Mutating a minibinder against a DUF3788 domain-containing protein

The target was a DUF3788 domain-containing protein from Bacillota.

Target sequence: MLETIPNKEQIESLIGETAMEAWNEVIQFVESNYQFDPVWDEGGKYGVWEVKFRRSGRTLCAFYVKEGQFIVLVIFGKAERQKFELIQNEFSSKIIELYSNTRQYHDGKWLWINVSDMSLVEDIKRLIIIKKKPKRK

Starting minibinder: NHPGLSPAEQEAEEARQAVAEEAVPELVGEASQDPAYRKMTKRQQVQVILRLLPPGMITPAIIRFVRQYIRIQRDFNGSEAADDEE

Nothing here was measured experimentally; the structures and the effects on binding are all computed predictions.

The first round tried E80D in the binder's C-terminal tail, where E80 lay against the target's D107 despite their like charges. According to the structural model, binding was essentially unaffected. The shorter aspartate found no lasting partner, and the starting design remained the lead.

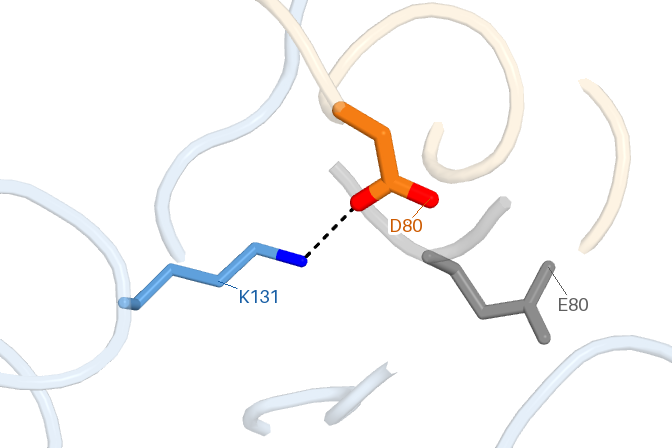
E80D near the target's K131, with the old binder laid onto the new pose; the old side chain is gray, the new one orange and target residues blue. Only one of the repeated predictions is pictured each time, with dashes for its possible hydrogen bonds; some don't hold up in repeat predictions, and the text doesn't count them.

The next round combined G29W, in helix 1, with E86D at the tail's tip. G29 only grazed the target's H106 and D107, and E86 had no settled contact. The predicted call was reduced binding, so both were dropped. W29 packed against the target's Y105 and H106, D86 stayed free, and the binder shifted position. Crowding by the indole was the likely cause, although it was not tested alone.

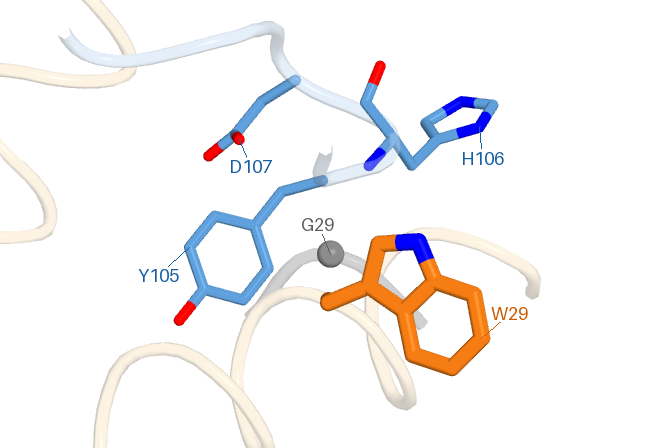
G29W beside the target's Y105, H106 and D107.

N77F replaced an asparagine in helix 4 that just brushed the target's G57. This variant was predicted to be the stronger binder and became the current lead. F77 packed against the target's I75 and D107, probably covering surface that a small polar amide could not. Elsewhere, the binder's E30 met the target's H106, Q33 moved its hydrogen bond to that histidine's backbone, and Q73 stopped packing on D107.

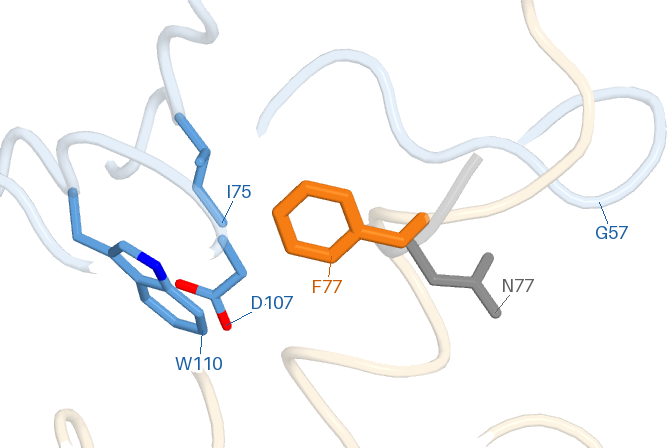
N77F with the target's G57, I75, D107 and W110.

F76M and E80A came next. The binder's F76 sat on the target's strands, against T59, C61, A62, L73 and I75, while E80 now had no steady partner. The pair was computed to be about binding-neutral and was not kept. M76 still reached T59, L73 and I75 but lost C61 and A62, and the binder's I72 picked up the target's Y64. This largely nonpolar patch apparently accepted a flexible hydrophobic chain as well as a ring.

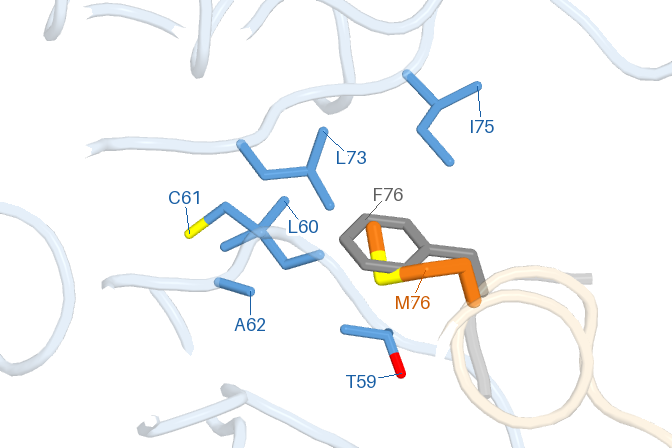
F76M over the target's T59, L60, C61, A62, L73 and I75.

E80D was then tried on the current lead, where the glutamate was unengaged. Carrying it, the binder was expected to attach about as firmly as before, so the lead stood. D80 was equally unengaged.

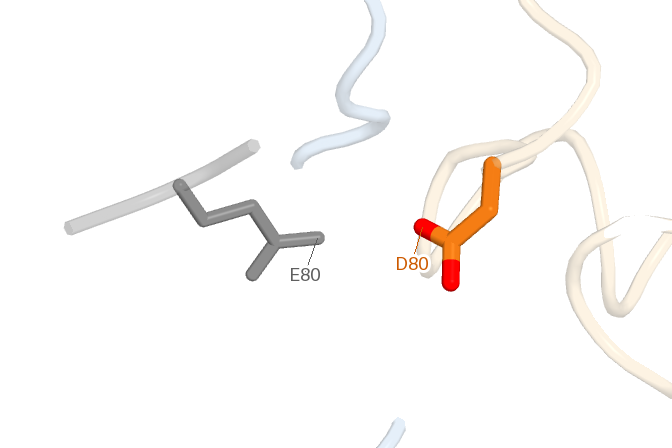
E80D, with the old binder laid onto the new pose and no target residue close enough to draw.

G4H changed a glycine in the binder's N-terminal loop that had no regular contact with the target. Put simply, the modelled binder stuck much as before, and G4 stayed. The histidine found no partner either. A salt bridge from the binder's E22 to the target's R103 disappeared without evident cost, as it also had with F76M and E80A.

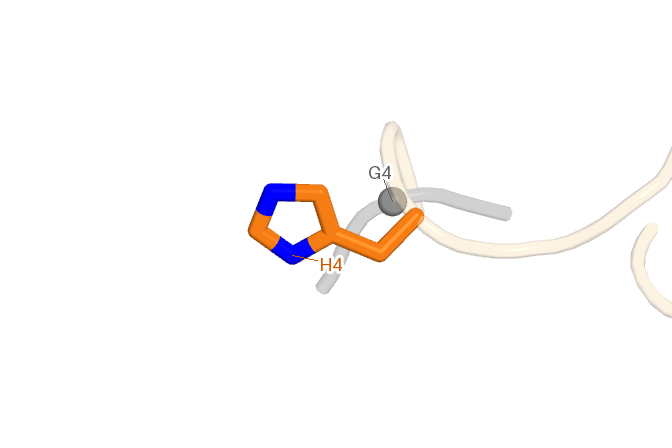
G4H, with no target residue close enough to draw.

Q33E altered a helix 1 glutamine that packed on the target's H106 and hydrogen-bonded to its backbone. In the model, this decreased binding, and it was discarded. E33 kept the packing but lost the hydrogen bond, and the E22 bridge lapsed again. Glutamate lacks the amide's donor group and brings a negative charge near the target's D107, either of which could have hurt.

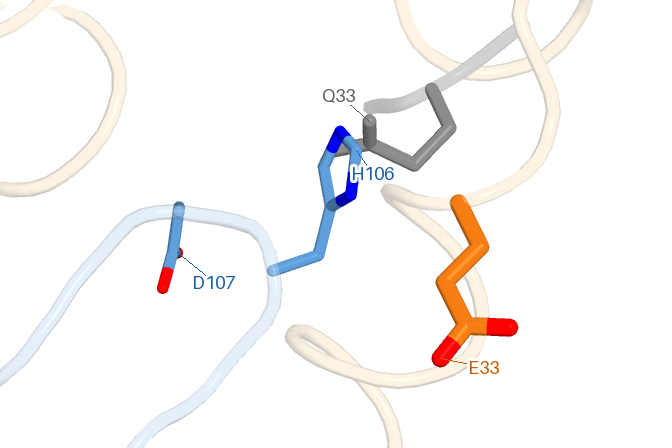
Q33E next to the target's H106 and D107.

The following round paired Q33S, at that same glutamine, with Y69R, where a helix 4 tyrosine rested on the target's W110. The prediction was enhanced binding, and the double mutant became the current lead. S33 packed on H106 without the hydrogen bond, so that bond was dispensable here, which pointed toward charge as the trouble with E33. R69 still lay on W110. Arginine can make a cation–π interaction with tryptophan and might also suit the nearby acidic D107, but neither mutation could be credited separately.

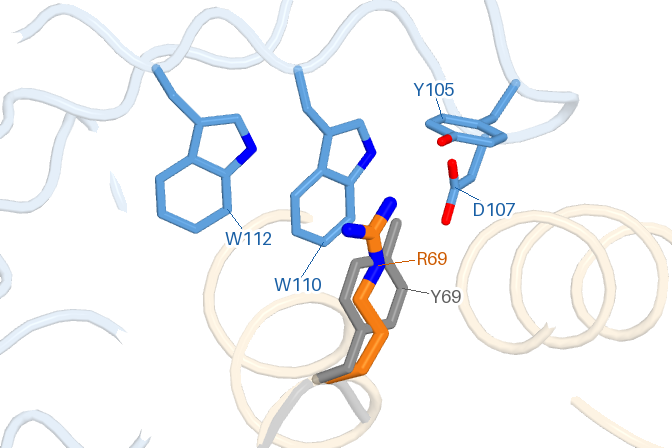
Y69R with the target's Y105, D107, W110 and W112.

A82E changed a tail alanine with no persistent target contact. The variant came out neither stronger nor weaker in the prediction and was set aside. The added carboxylate formed no stable interaction.

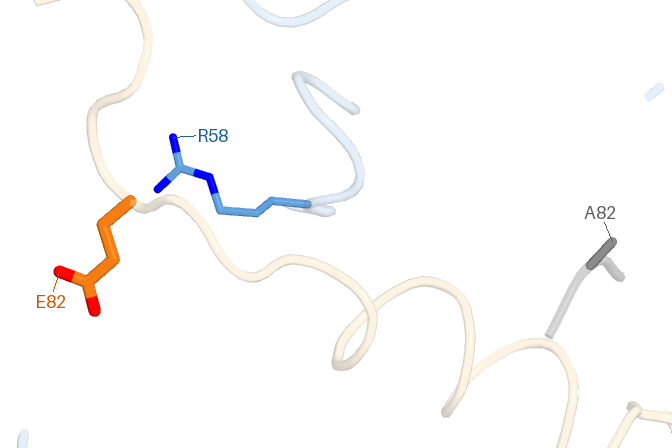
A82E near the target's R58, with the old binder laid onto the new pose.

S32Y and D75T were made together. The binder's S32 skimmed the target's D107, while its D75, in helix 4, formed salt bridges with the target's K52 and R54 and backbone hydrogen bonds to R54 and T59. The pair was predicted to be roughly binding-neutral, leaving the lead unchanged. Y32 packed on D107. T75 lost the salt bridges but still packed on K52 and kept the backbone bonds, and the binder's F76 added another to T59. Either the charge mattered little or the new contacts compensated.

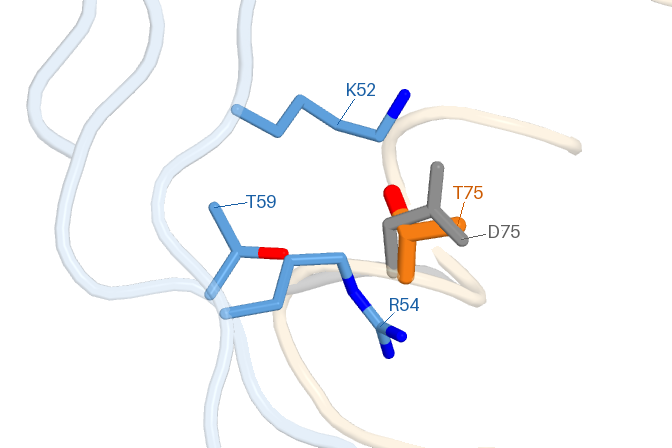
D75T facing the target's K52, R54 and T59.

E21N and F77Y followed. The binder's E21 packed and formed a salt bridge with the target's K45; F77 lay on the target's I75 and D107, its backbone bonded to R58. With both mutations, the binder was expected to hold about equally firmly, and neither was retained. N21 hydrogen-bonded to K45. Y77 gave up I75 and R58 but stayed on D107 and hydrogen-bonded to its backbone, so the exchanges may have balanced.

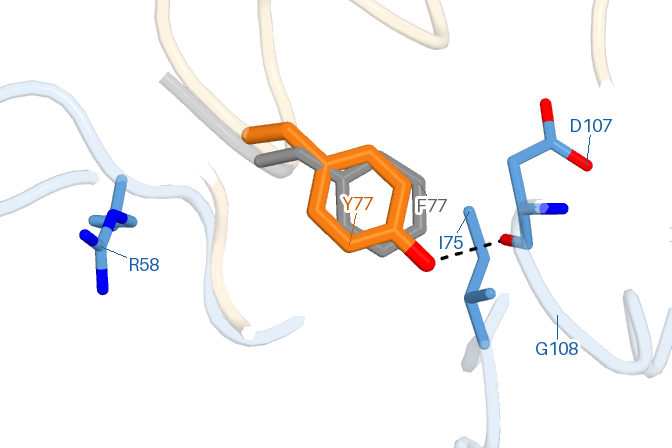
F77Y among the target's R58, I75, D107 and G108.

The same phenylalanine was then changed by F77L, together with E86D at the unattached tip. In short, the binder was computed to stick just as before, and the lead held. Of the old partners, L77 retained only the target's D107. Since leucine and tyrosine both served, the gain over asparagine probably came from a larger, less polar side chain rather than from touching I75 specifically.

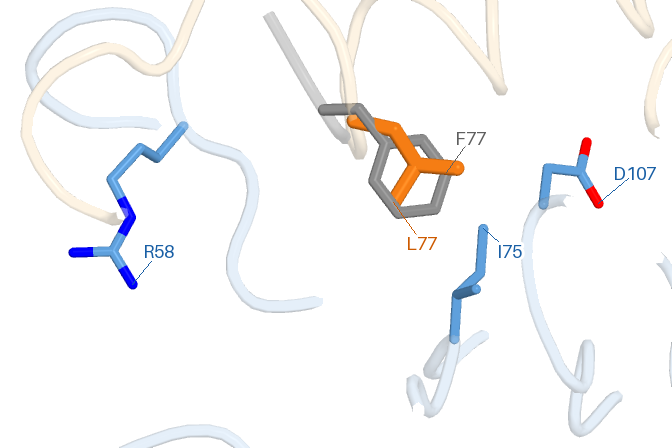
F77L with the target's R58, I75 and D107.

R69K and Q73A changed helix 4 residues that both packed on the target's W110, with Q73 also hydrogen-bonding to D107. The structural model indicated decreased binding, and the pair was dropped. K69 and A73 both still touched W110, but the hydrogen bond was gone. That loss, or the removal of arginine's flat guanidinium from beside the indole, could have been responsible.

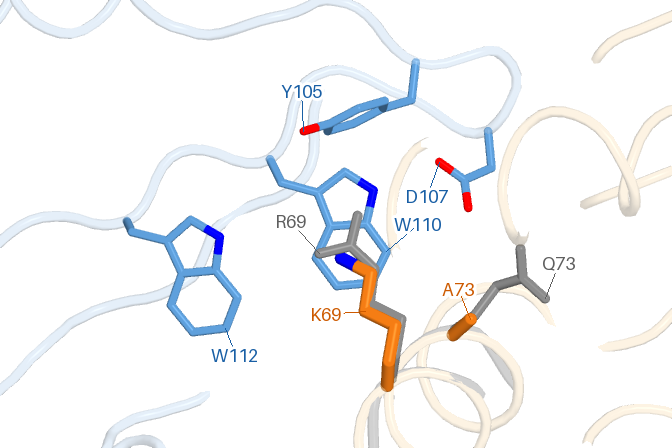
R69K and Q73A with the target's Y105, D107, W110 and W112.

Next were R74M and E86H. The binder's R74 only glanced off the target's G57, and E86 was free. The predicted verdict was no real change in binding, so neither was carried forward. Neither new residue engaged the target, consistent with both positions being peripheral.

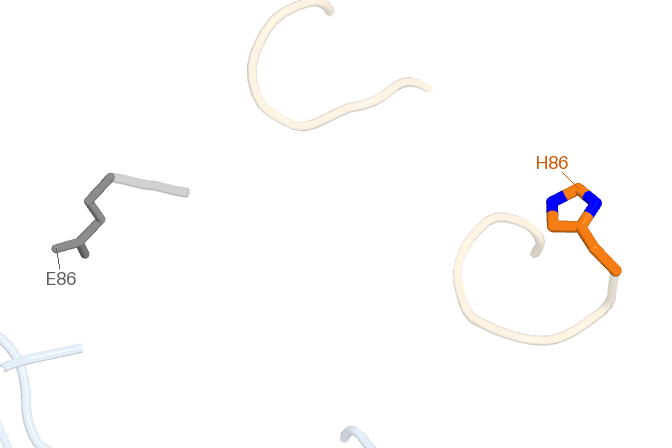
E86H, with the old binder laid onto the new pose and no target residue close enough to draw.

R71K was combined with Q73H. The binder's R71 formed salt bridges with the target's D41 and E50, close to the like-charged K52, while Q73 touched W110 and bonded to D107. The variant was modelled as neither a stronger nor a weaker binder, and the lead stayed. K71 preserved the bridges and packed on D41. H73 kept the hydrogen bond and packed on D107 instead of W110. Both replacements apparently did the same polar jobs.

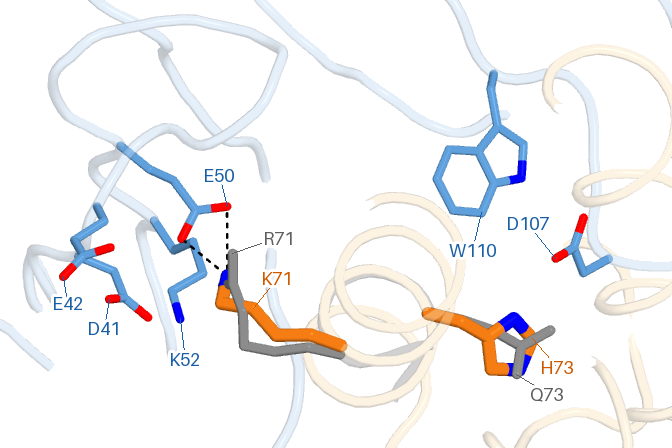
R71K and Q73H with the target's D41, E42, E50, K52, D107 and W110.

G29A returned to the glycine that grazed the target's H106 and D107. It was binding-neutral in the prediction and was not adopted. A29 packed on Y105, H106 and D107, suggesting room for a methyl group where tryptophan had probably been too large. The extra contact brought no evident benefit.

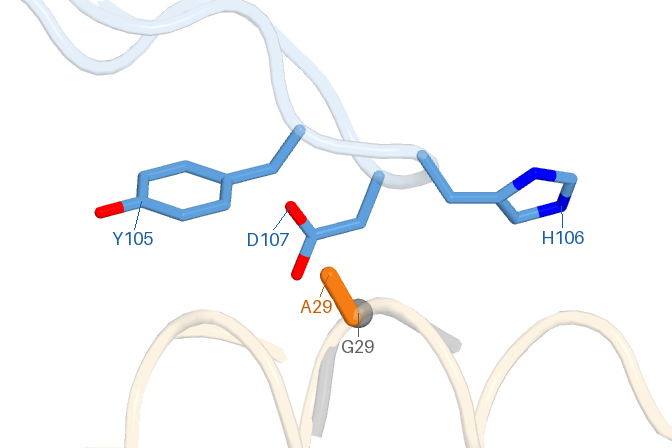
G29A against the target's Y105, H106 and D107.

P25K replaced a proline within helix 1 that packed on the target's Y105. Carrying it, the binder was predicted to attach more firmly, and this became the current lead. K25 still lay on Y105, while the binder's E22 gained a hydrogen bond to that tyrosine and E26 packed on the target's R103. Removing proline may have let the helix settle better, and lysine's long chain suits an aromatic face. The gain came despite E21 no longer packing on K45 and Q73 losing its bond to D107, so that bond alone seemed a poor explanation for the R69K and Q73A result.

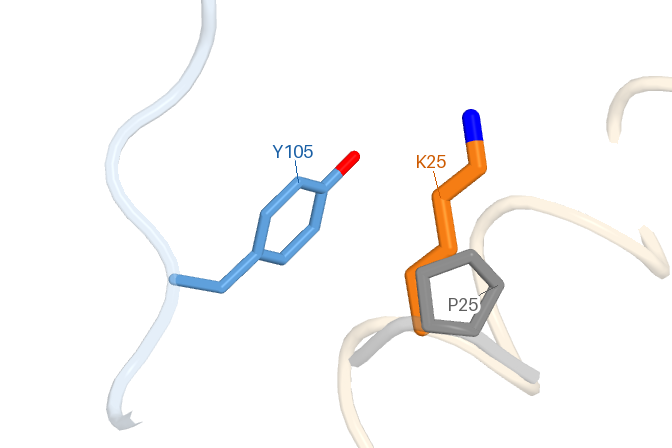
P25K beside the target's Y105.

D83E lengthened a tail aspartate that by then had no steady partner. Put simply, the modelled binder stuck about as tightly as before, and D83 stayed. E83 made no lasting contact, and the bond from the binder's Q73 to the target's D107 returned without noticeable benefit.

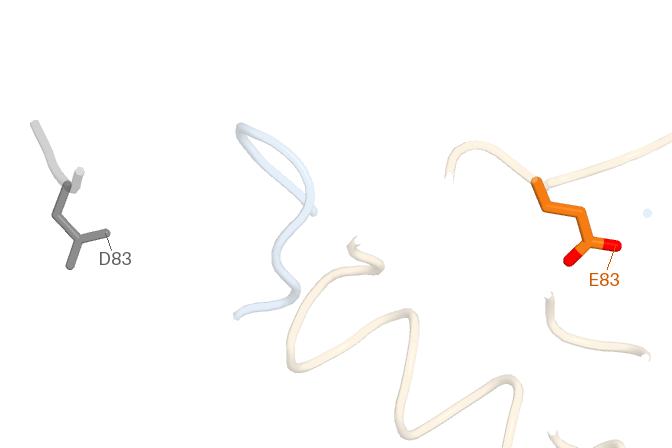
D83E, with the old binder laid onto the new pose and no target residue close enough to draw.

The best design overall carried P25K, Q33S, Y69R and N77F. It was predicted to bind far better than the starting design, with a confidently modelled interface.

Final minibinder: NHPGLSPAEQEAEEARQAVAEEAVKELVGEASSDPAYRKMTKRQQVQVILRLLPPGMITPAIIRFVRQRIRIQRDFFGSEAADDEE

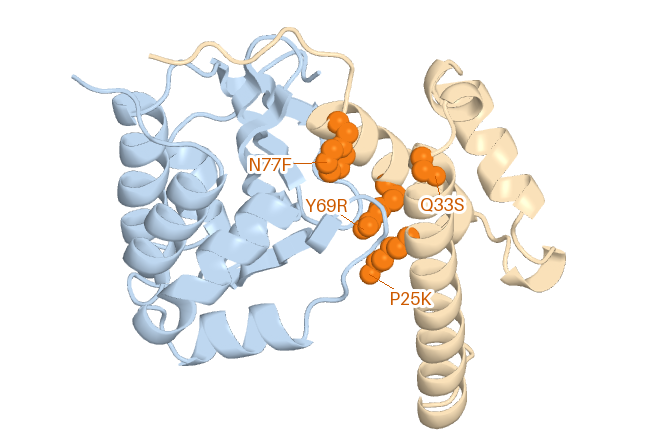
The whole final complex, with the target pale blue, the binder pale orange and side chains that differ from the start as orange spheres.

For this target, the predictions favored an interface built mainly on helix 4. Binder position 76 suited a hydrophobic side chain over the target's T59, L73 and I75, and position 77 a sizeable, mostly nonpolar one against D107. Arginine at 69, which arrived with S33, lay on the target's W110 alongside the binder's I72 and Q73. Position 71 suited a positive charge facing the target's D41 and E50, while the backbone at 75 bonded to R54 and T59. The binder's F65 and Q68 held the target's G43 to Y46 loop, though neither was varied.

On helix 1, the predictions preferred lysine to proline at 25, against the target's Y105, with the binder's glutamates at 21, 22 and 26 meeting the target's K45 and R103. They argued against a negative charge at 33, against R69K combined with Q73A, and probably against bulk at 29. Mutations in the binder's terminal loops offered no predicted gain.